User: Which surface of the target does this nanobody cover? The target is the mRNA interferase MazF from Alphaproteobacteria.

Target sequence: MRRCDVVIVALPGDKPRPALVLQSDELLQSASVLVCPFTSGLEFASPHRVVLEPATANGLRSASVLMTEKMQAIRREKCGDVIGHLTASEMAVVEPQLAFVLGLGSTGTS

Starting nanobody: QVQLVESGGGLVQAGGSLRLSCAASGSISGIKLRGWYRQAPGKQRELVAAIFRSGRIYYADSVKGRFTLSRDNAKNTVYLQMNSLKPEDTAVYYCNVQAGRNYWGQGTQVTVSS

In silico complex, binder last:
Amino acid sequence: MRRCDVVIVALPGDKPRPALVLQSDELLQSASVLVCPFTSGLEFASPHRVVLEPATANGLRSASVLMTEKMQAIRREKCGDVIGHLTASEMAVVEPQLAFVLGLGSTGTS
Amino acid sequence: QVQLVESGGGLVQAGGSLRLSCAASGSISGIKLRGWYRQAPGKQRELVAAIFRSGRIYYADSVKGRFTLSRDNAKNTVYLQMNSLKPEDTAVYYCNVQAGRNYWGQGTQVTVSS
Repeated sequence: MRRCDVVIVALPGDKPRPALVLQSDELLQSASVLVCPFTSGLEFASPHRVVLEPATANGLRSASVLMTEKMQAIRREKCGDVIGHLTASEMAVVEPQLAFVLGLGSTGTS
Repeated sequence: QVQLVESGGGLVQAGGSLRLSCAASGSISGIKLRGWYRQAPGKQRELVAAIFRSGRIYYADSVKGRFTLSRDNAKNTVYLQMNSLKPEDTAVYYCNVQAGRNYWGQGTQVTVSS
């Protein structure tokens, strides 16, 4: 499991769902993993979220919304199978939105 | 730098039609999705219609059957044909393109009077 992998997560009170691994690969020995969940309900899209189409590489079964502001740390044992991986082009759309929801403005670049 | 320019908004009576256009001012490579959001006063911006690179089109339930999204790739333009307009469709409509960056237009006002 590495950064940009799509994994199935078991969240309390929720169905298993895909989530994007955001944690730096240099922190992957940690007991917690930082993830960002997807939802398949496109009505939940918003300007700070990212809509992704299903693709063989990313493992999504339907068009999905990355809920960027619901980024959370979960225990590593709550992460199930790796079902895919976001491409560099997909991550290029995602990362500015993650920075936006974290309040990391124009200074985090260089 | 690419800019998105919306046009075609305006005031129309209920039951009428408008056609929104969104043209890109330059080349955008790696487009994943093009579409339209809208934001009514006091509400969150919501996805109205989107066309994916695959050609698959999504419509919000509230507009299915009334709105039609289309594209002209030669002109880097997407269109939203809005028929049978209702006062509930009153909003600022924003063009959106997801690619290596997330691009937004300035918005165009659509007002539907009863």

Model: The modelled site spans a short strand, nearby loops and parts of two helices. All structures and outcomes here come from computation, not from measurement. Residues are numbered sequentially along each chain, without an antibody numbering scheme.

User: What does L33P/F52R do to the starting design?

Model: The start has no reliable placement on MazF, so binder Leu33 in CDR1 and Phe52 in CDR2 have no assignable partners. The design ranks worse. Its placement is also uncertain, so contacts cannot say why.

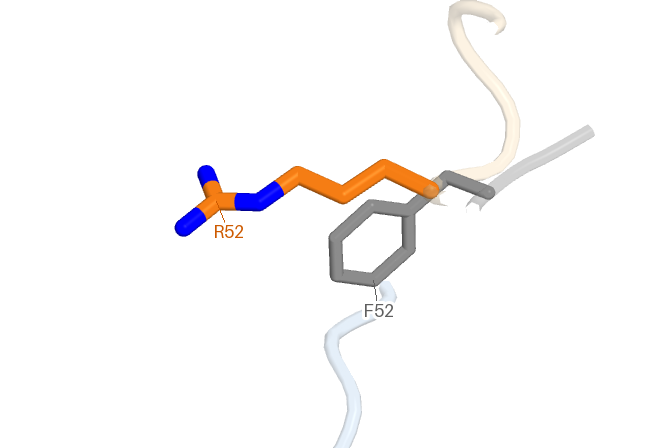
F52R is shown with the old binder laid onto the new pose, the old side chain gray and the new orange; target residues, blue in other close-ups, are too distant to draw. Throughout, dashed lines are the polar contacts of just the one model drawn; the text follows the consensus of the predictions, so the two can differ.

User: What about F52T/A99Y?

Model: This pairs Phe52 with Ala99 in the binder's CDR3, whose partners are equally unknown. The modelled interaction gets weaker than the start's, and no dependable pose emerges to explain it.

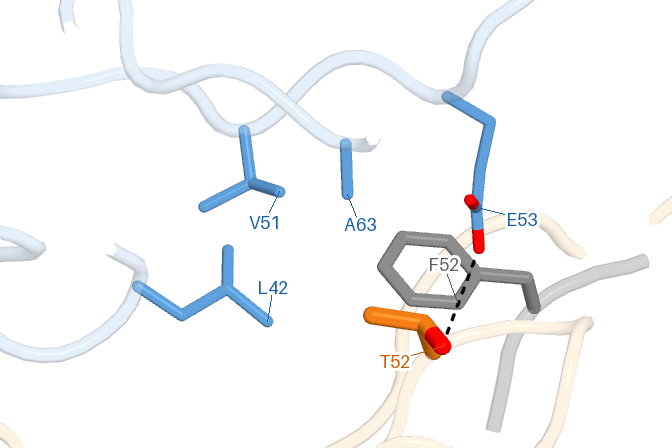
F52T is shown with target Leu42, Val51, Glu53 and Ala63.

User: And I28T/K32A?

Model: Binder Ile28 and Lys32 both lie in CDR1, without established contacts. The ranking is essentially unchanged. The pose stays unresolved, and the start remains the running best.

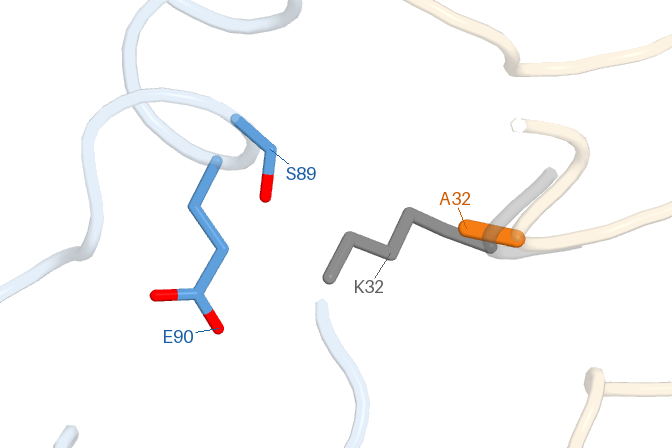
K32A appears with target Ser89 and Glu90.

User: How does Y58I/Q98H fare?

Model: It replaces binder Tyr58 in CDR2 and Gln98 in CDR3, neither yet placed against the target. This design ranks worse, again with no trustworthy geometry to interpret.

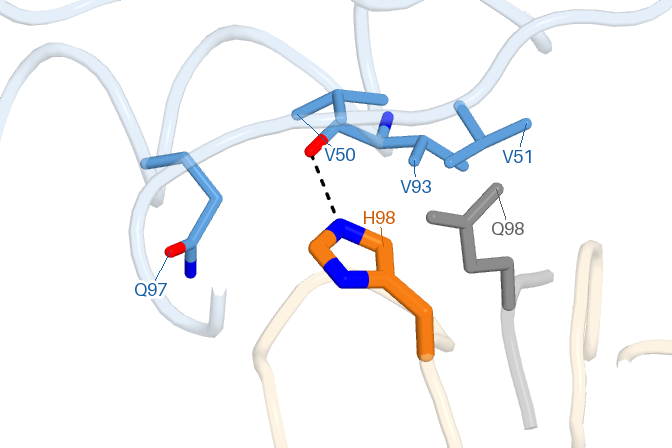
Q98H is drawn with target Val50, Val51, Val93 and Gln97.

User: What happens with S54F/N102D?

Model: Binder Ser54 in CDR2 and Asn102 in CDR3 have no defined partners in the start. Swapping them weakens the modelled interaction. The nanobody still lacks a settled position, so the cause is unclear.

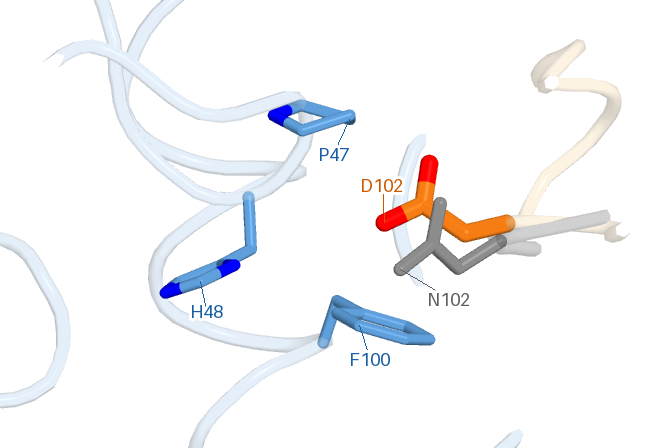
N102D is shown with target Pro47, His48 and Phe100, with the old binder laid onto the new pose.

User: And S54K/G100V?

Model: Binder Ser54 changes along with Gly100 in CDR3, which also has no known contact. The design ranks about level with the start and finds no convincing pose. Neither swap is kept.

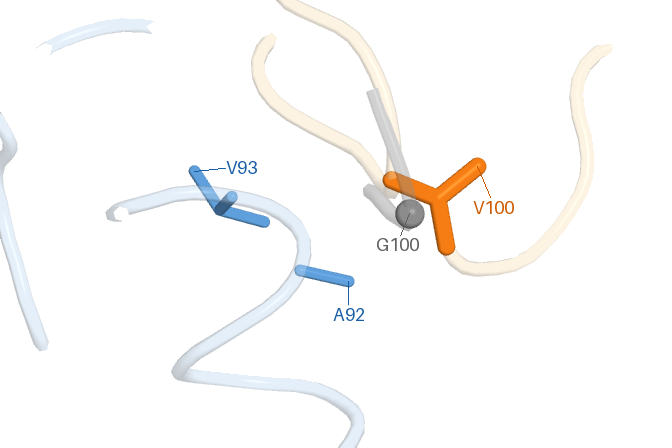
G100V appears with target Ala92 and Val93.

User: What does R34W/G100D do?

Model: Binder Arg34 sits in CDR1 and, like Gly100, has no assignable partner. This design ranks far better and becomes the running best, carrying both swaps forward.

The nanobody now has a defined pose, yet its Trp34 makes no consistent target contact and its Asp100 only grazes target Ala92. Direct contacts therefore do not explain the gain. The swaps may shape the loops so that other residues meet MazF, but their effects cannot be separated.

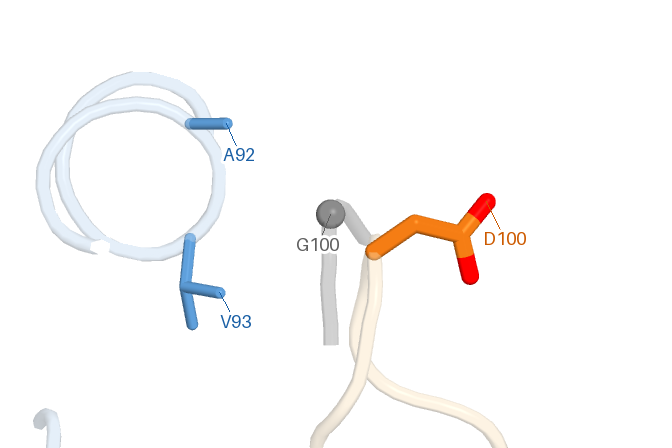
G100D is shown with target Ala92 and Val93.

User: From there, what about Y58R/N102K?

Model: Binder Tyr58 rests on target Leu42 and hydrogen-bonds to the backbone of Glu43, while binder Asn102 brushes target Pro47 and Gln97. The modelled interaction gets weaker.

Arg58 still meets Leu42 but loses the hydrogen bond. Lys102 hydrogen-bonds to the target backbone at Pro47 and Arg49 and lies against Gln97, and binder Phe52 gains contact with target Ala63. Losing the tyrosine, or confining new charges at the interface, may outweigh those additions.

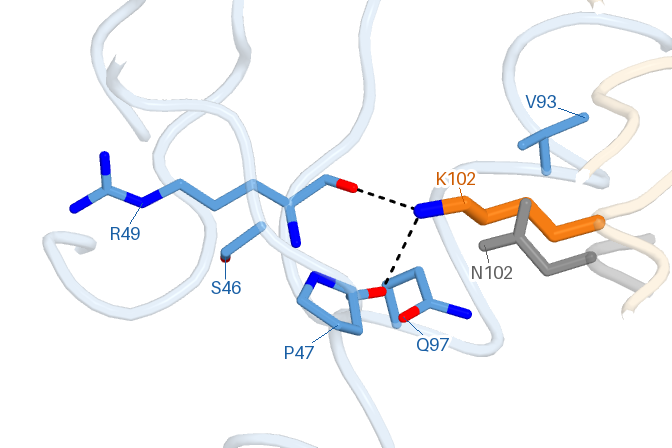
N102K is drawn with target Ser46, Pro47, Arg49, Val93 and Gln97.

User: How does R56N/N102L compare?

Model: Binder Arg56 in CDR2 has no lasting target contact, and Asn102 has only its light touch on target Pro47 and Gln97. The design ranks better, and both swaps join the running best.

Asn56 has no steady partner either, but Leu102 settles against target Val93 and Gln97, and binder Phe52 reaches target Ala63. Leucine plausibly suits this helix by covering valine and the nonpolar part of glutamine, though the swap at 56 may also contribute.

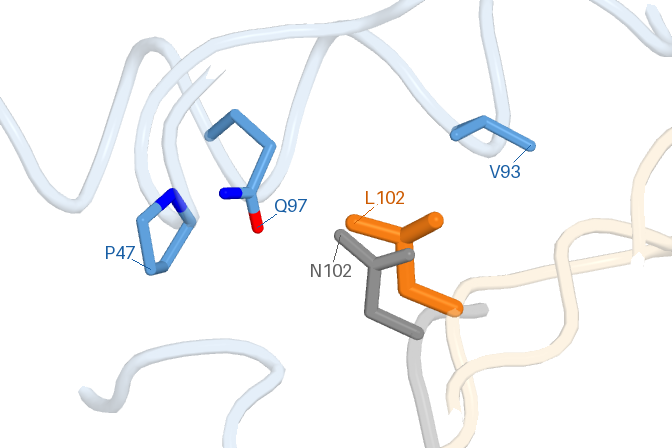
N102L appears with target Pro47, Val93 and Gln97.

User: What happens with L33T/R101K?

Model: Binder Leu33 lies against target Val51 on the strand, and Arg101 in CDR3 skims target Val93. The modelled interaction gets far weaker, and the pose becomes unreliable. Smaller, more polar threonine may cover Val51 poorly, although an effect of the lysine cannot be excluded.

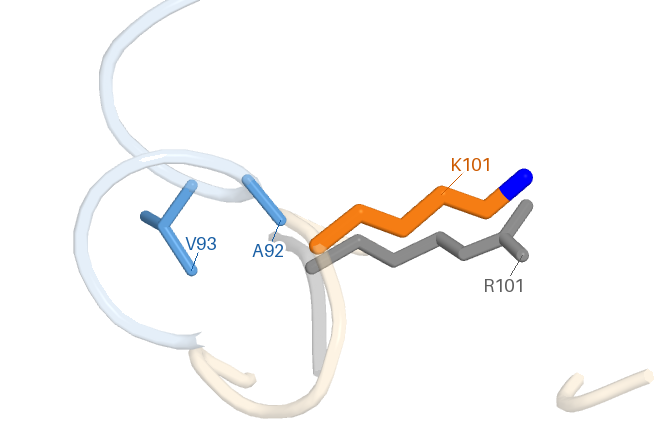
R101K is shown with target Ala92 and Val93.

User: And F52E/L102V?

Model: Binder Phe52 sits against target Val51, Glu53 and Ala63, and binder Leu102 against target Val93 and Gln97. This design ranks far worse, with no dependable placement. Glutamate would put a negative charge near Glu53 in place of a nonpolar ring, while valine has less reach than leucine. Either could be responsible.

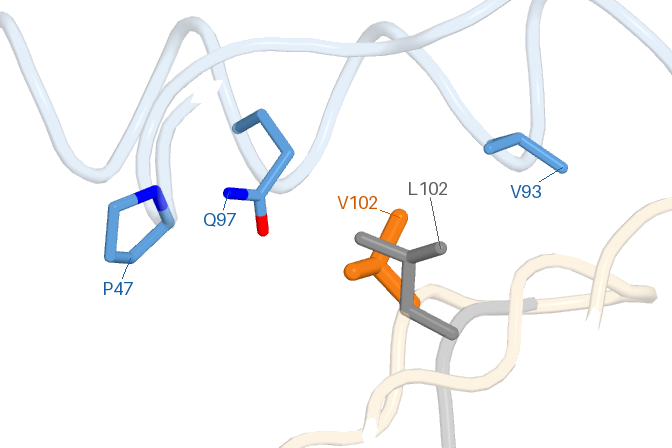
L102V is drawn with target Pro47, Val93 and Gln97.

User: What does R53Y/A99W do?

Model: The binder's Arg53 in CDR2 just reaches the target's Glu53, and binder Ala99 grazes target Val93. The modelled interaction gets stronger, making this the running best with both swaps retained.

Tyr53 and Trp99 touch those same partners just as lightly, and binder Lys32 loses a hydrogen bond to target Ser89. The contacts do not account for the improvement.

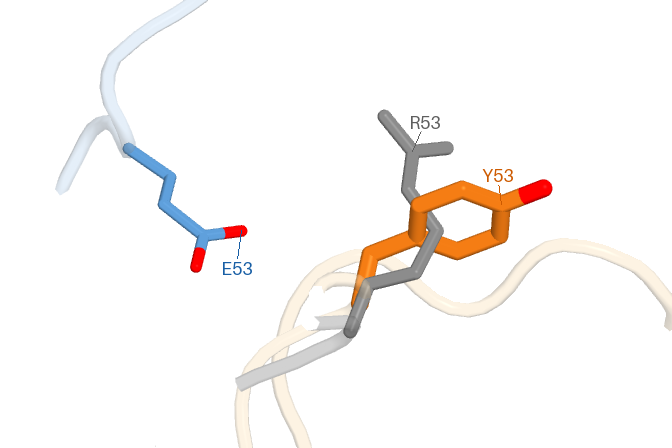
R53Y appears with target Glu53.

User: How about F52Y/D100Q?

Model: Binder Phe52 now nestles against target Leu42, Val51 and Glu53, while binder Asp100 brushes target Ala92 and Val93. The result ranks far worse, and no clear pose survives. Tyrosine adds only a hydroxyl, but that group may lack room or a polar partner here. Losing the aspartate could matter too.

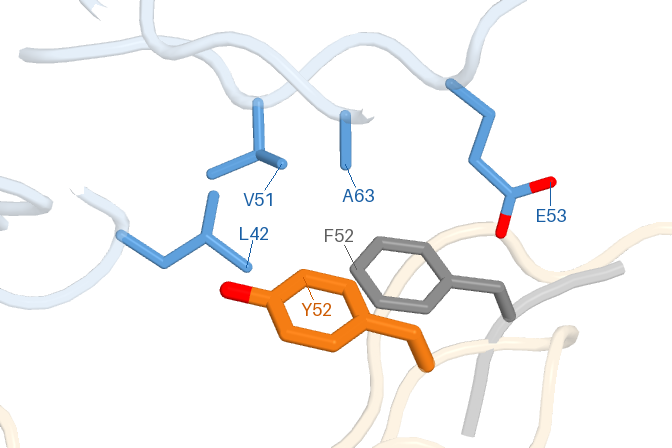
F52Y is shown with target Leu42, Val51, Glu53 and Ala63.

User: And F52L/D100Y at the same positions?

Model: Again binder Phe52 starts on target Leu42, Val51 and Glu53, with Asp100 at the edge of target Ala92 and Val93. The modelled interaction gets weaker.

The pose holds, and Leu52 keeps Leu42 and Glu53 but loses Val51, while Tyr100 remains peripheral. Hydrogen bonds form from the backbone of binder Tyr53 to target Glu53, and from binder Tyr58 to the backbone of target Glu43. Leucine may fill the space less fully than phenylalanine, though that swap is not isolated.

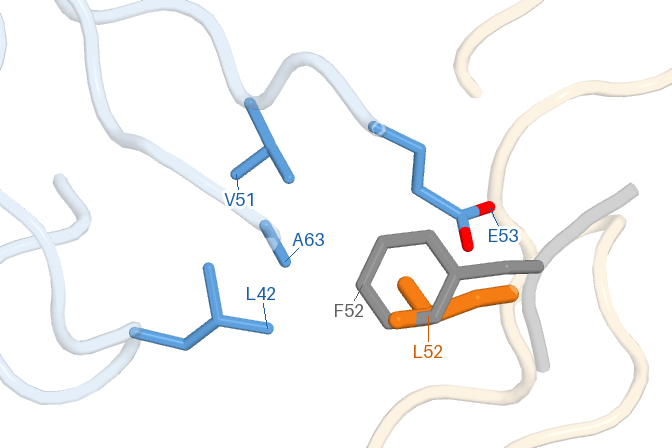
F52L is drawn with target Leu42, Val51, Glu53 and Ala63.

User: What comes of S54E/Y58S?

Model: Binder Ser54 hydrogen-bonds to target Glu53 through both backbone and side chain, and binder Tyr58 leans on target Leu42. The design ranks far worse and can no longer be placed reliably. Glutamate probably repels Glu53, and serine at 58 may be too small to cover Leu42.

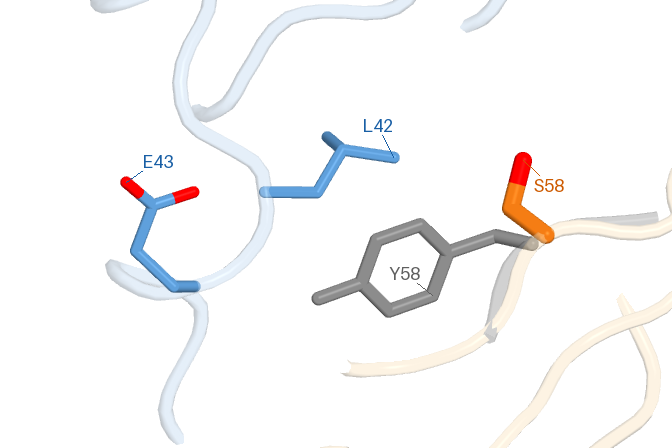
Y58S is shown with target Leu42 and Glu43, with the variant laid onto the earlier design's pose.

User: How does Y58I/R101I fare?

Model: Binder Tyr58 covers target Leu42, and binder Arg101 lightly touches target Val93. With both swapped, the modelled interaction gets much weaker and the pose turns uncertain. Nonpolar character alone may not replace tyrosine's flat ring and hydroxyl. Alternatively, Arg101 may matter more than its slight contact suggests.

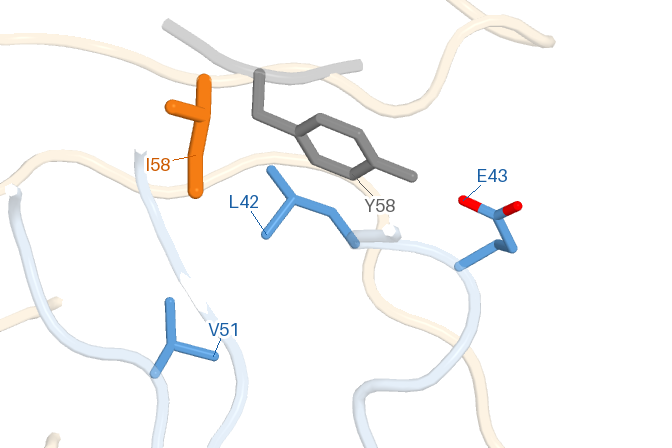
Y58I appears with target Leu42, Glu43 and Val51.

User: What about S54R/N56T?

Model: Binder Ser54 holds target Glu53 through backbone and side-chain hydrogen bonds, and binder Asn56 skims the same residue. This design ranks far worse.

Arg54 only grazes Glu53 and Thr56 has no consistent partner, although the backbone of binder Tyr53 gains a hydrogen bond to Glu53. The likely lesson is that an opposite charge cannot substitute for the close hydrogen-bond geometry that a small serine allows.

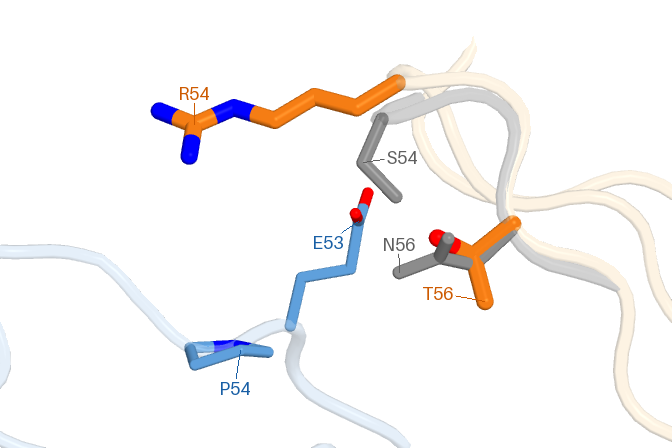
S54R/N56T is shown with target Glu53 and Pro54.

User: Which design is best overall?

Model: It is the one carrying R34W/R53Y/R56N/A99W/G100D/N102L. It ranks far better than the start, with moderate confidence in its predicted interface.

Final nanobody: QVQLVESGGGLVQAGGSLRLSCAASGSISGIKLWGWYRQAPGKQRELVAAIFYSGNIYYADSVKGRFTLSRDNAKNTVYLQMNSLKPEDTAVYYCNVQWDRLYWGQGTQVTVSS

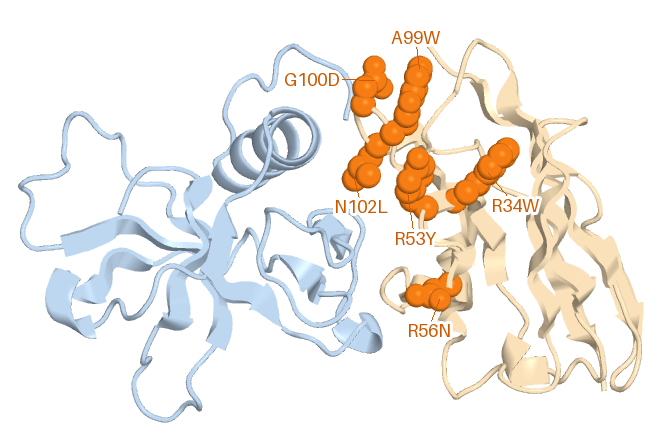
The final complex is shown with the target pale blue, the binder pale orange and the side chains that differ from the start as orange spheres.

User: So what does this target want from a binder?

Model: The predictions favor nonpolar cover over target Leu42 and Val51, supplied by binder Leu33, Phe52 and Tyr58. Beside that patch, they favor a small hydrogen-bond donor, binder Ser54, facing target Glu53. In CDR3, Leu102 provides an aliphatic side chain against target Val93 and Gln97, while binder Gln98 hydrogen-bonds to the backbone of target Val51 and also meets Val93. The binder's framework takes part too, with Tyr37 on target Ser46, Leu47 on target Ala45, and Arg45 and Trp104 on target Pro47.

Binder Trp34 with Asp100, and Tyr53 with Trp99, are favored as pairs despite little direct contact, so residues at the margins deserve attention as well.

Because the swaps come in pairs, advice on any single position is an inference. The predictions argue against charged, hydroxyl-bearing or smaller replacements for binder Phe52, long charged side chains at 54, and loss of the ring at 58. Designs that shorten Leu33 or Leu102, or replace Arg101, also rank far worse. Above all, the predictions favor keeping the nonpolar patch closely covered and the serine's hydrogen bonds intact, since new hydrogen bonds elsewhere do not by themselves make a design rank better.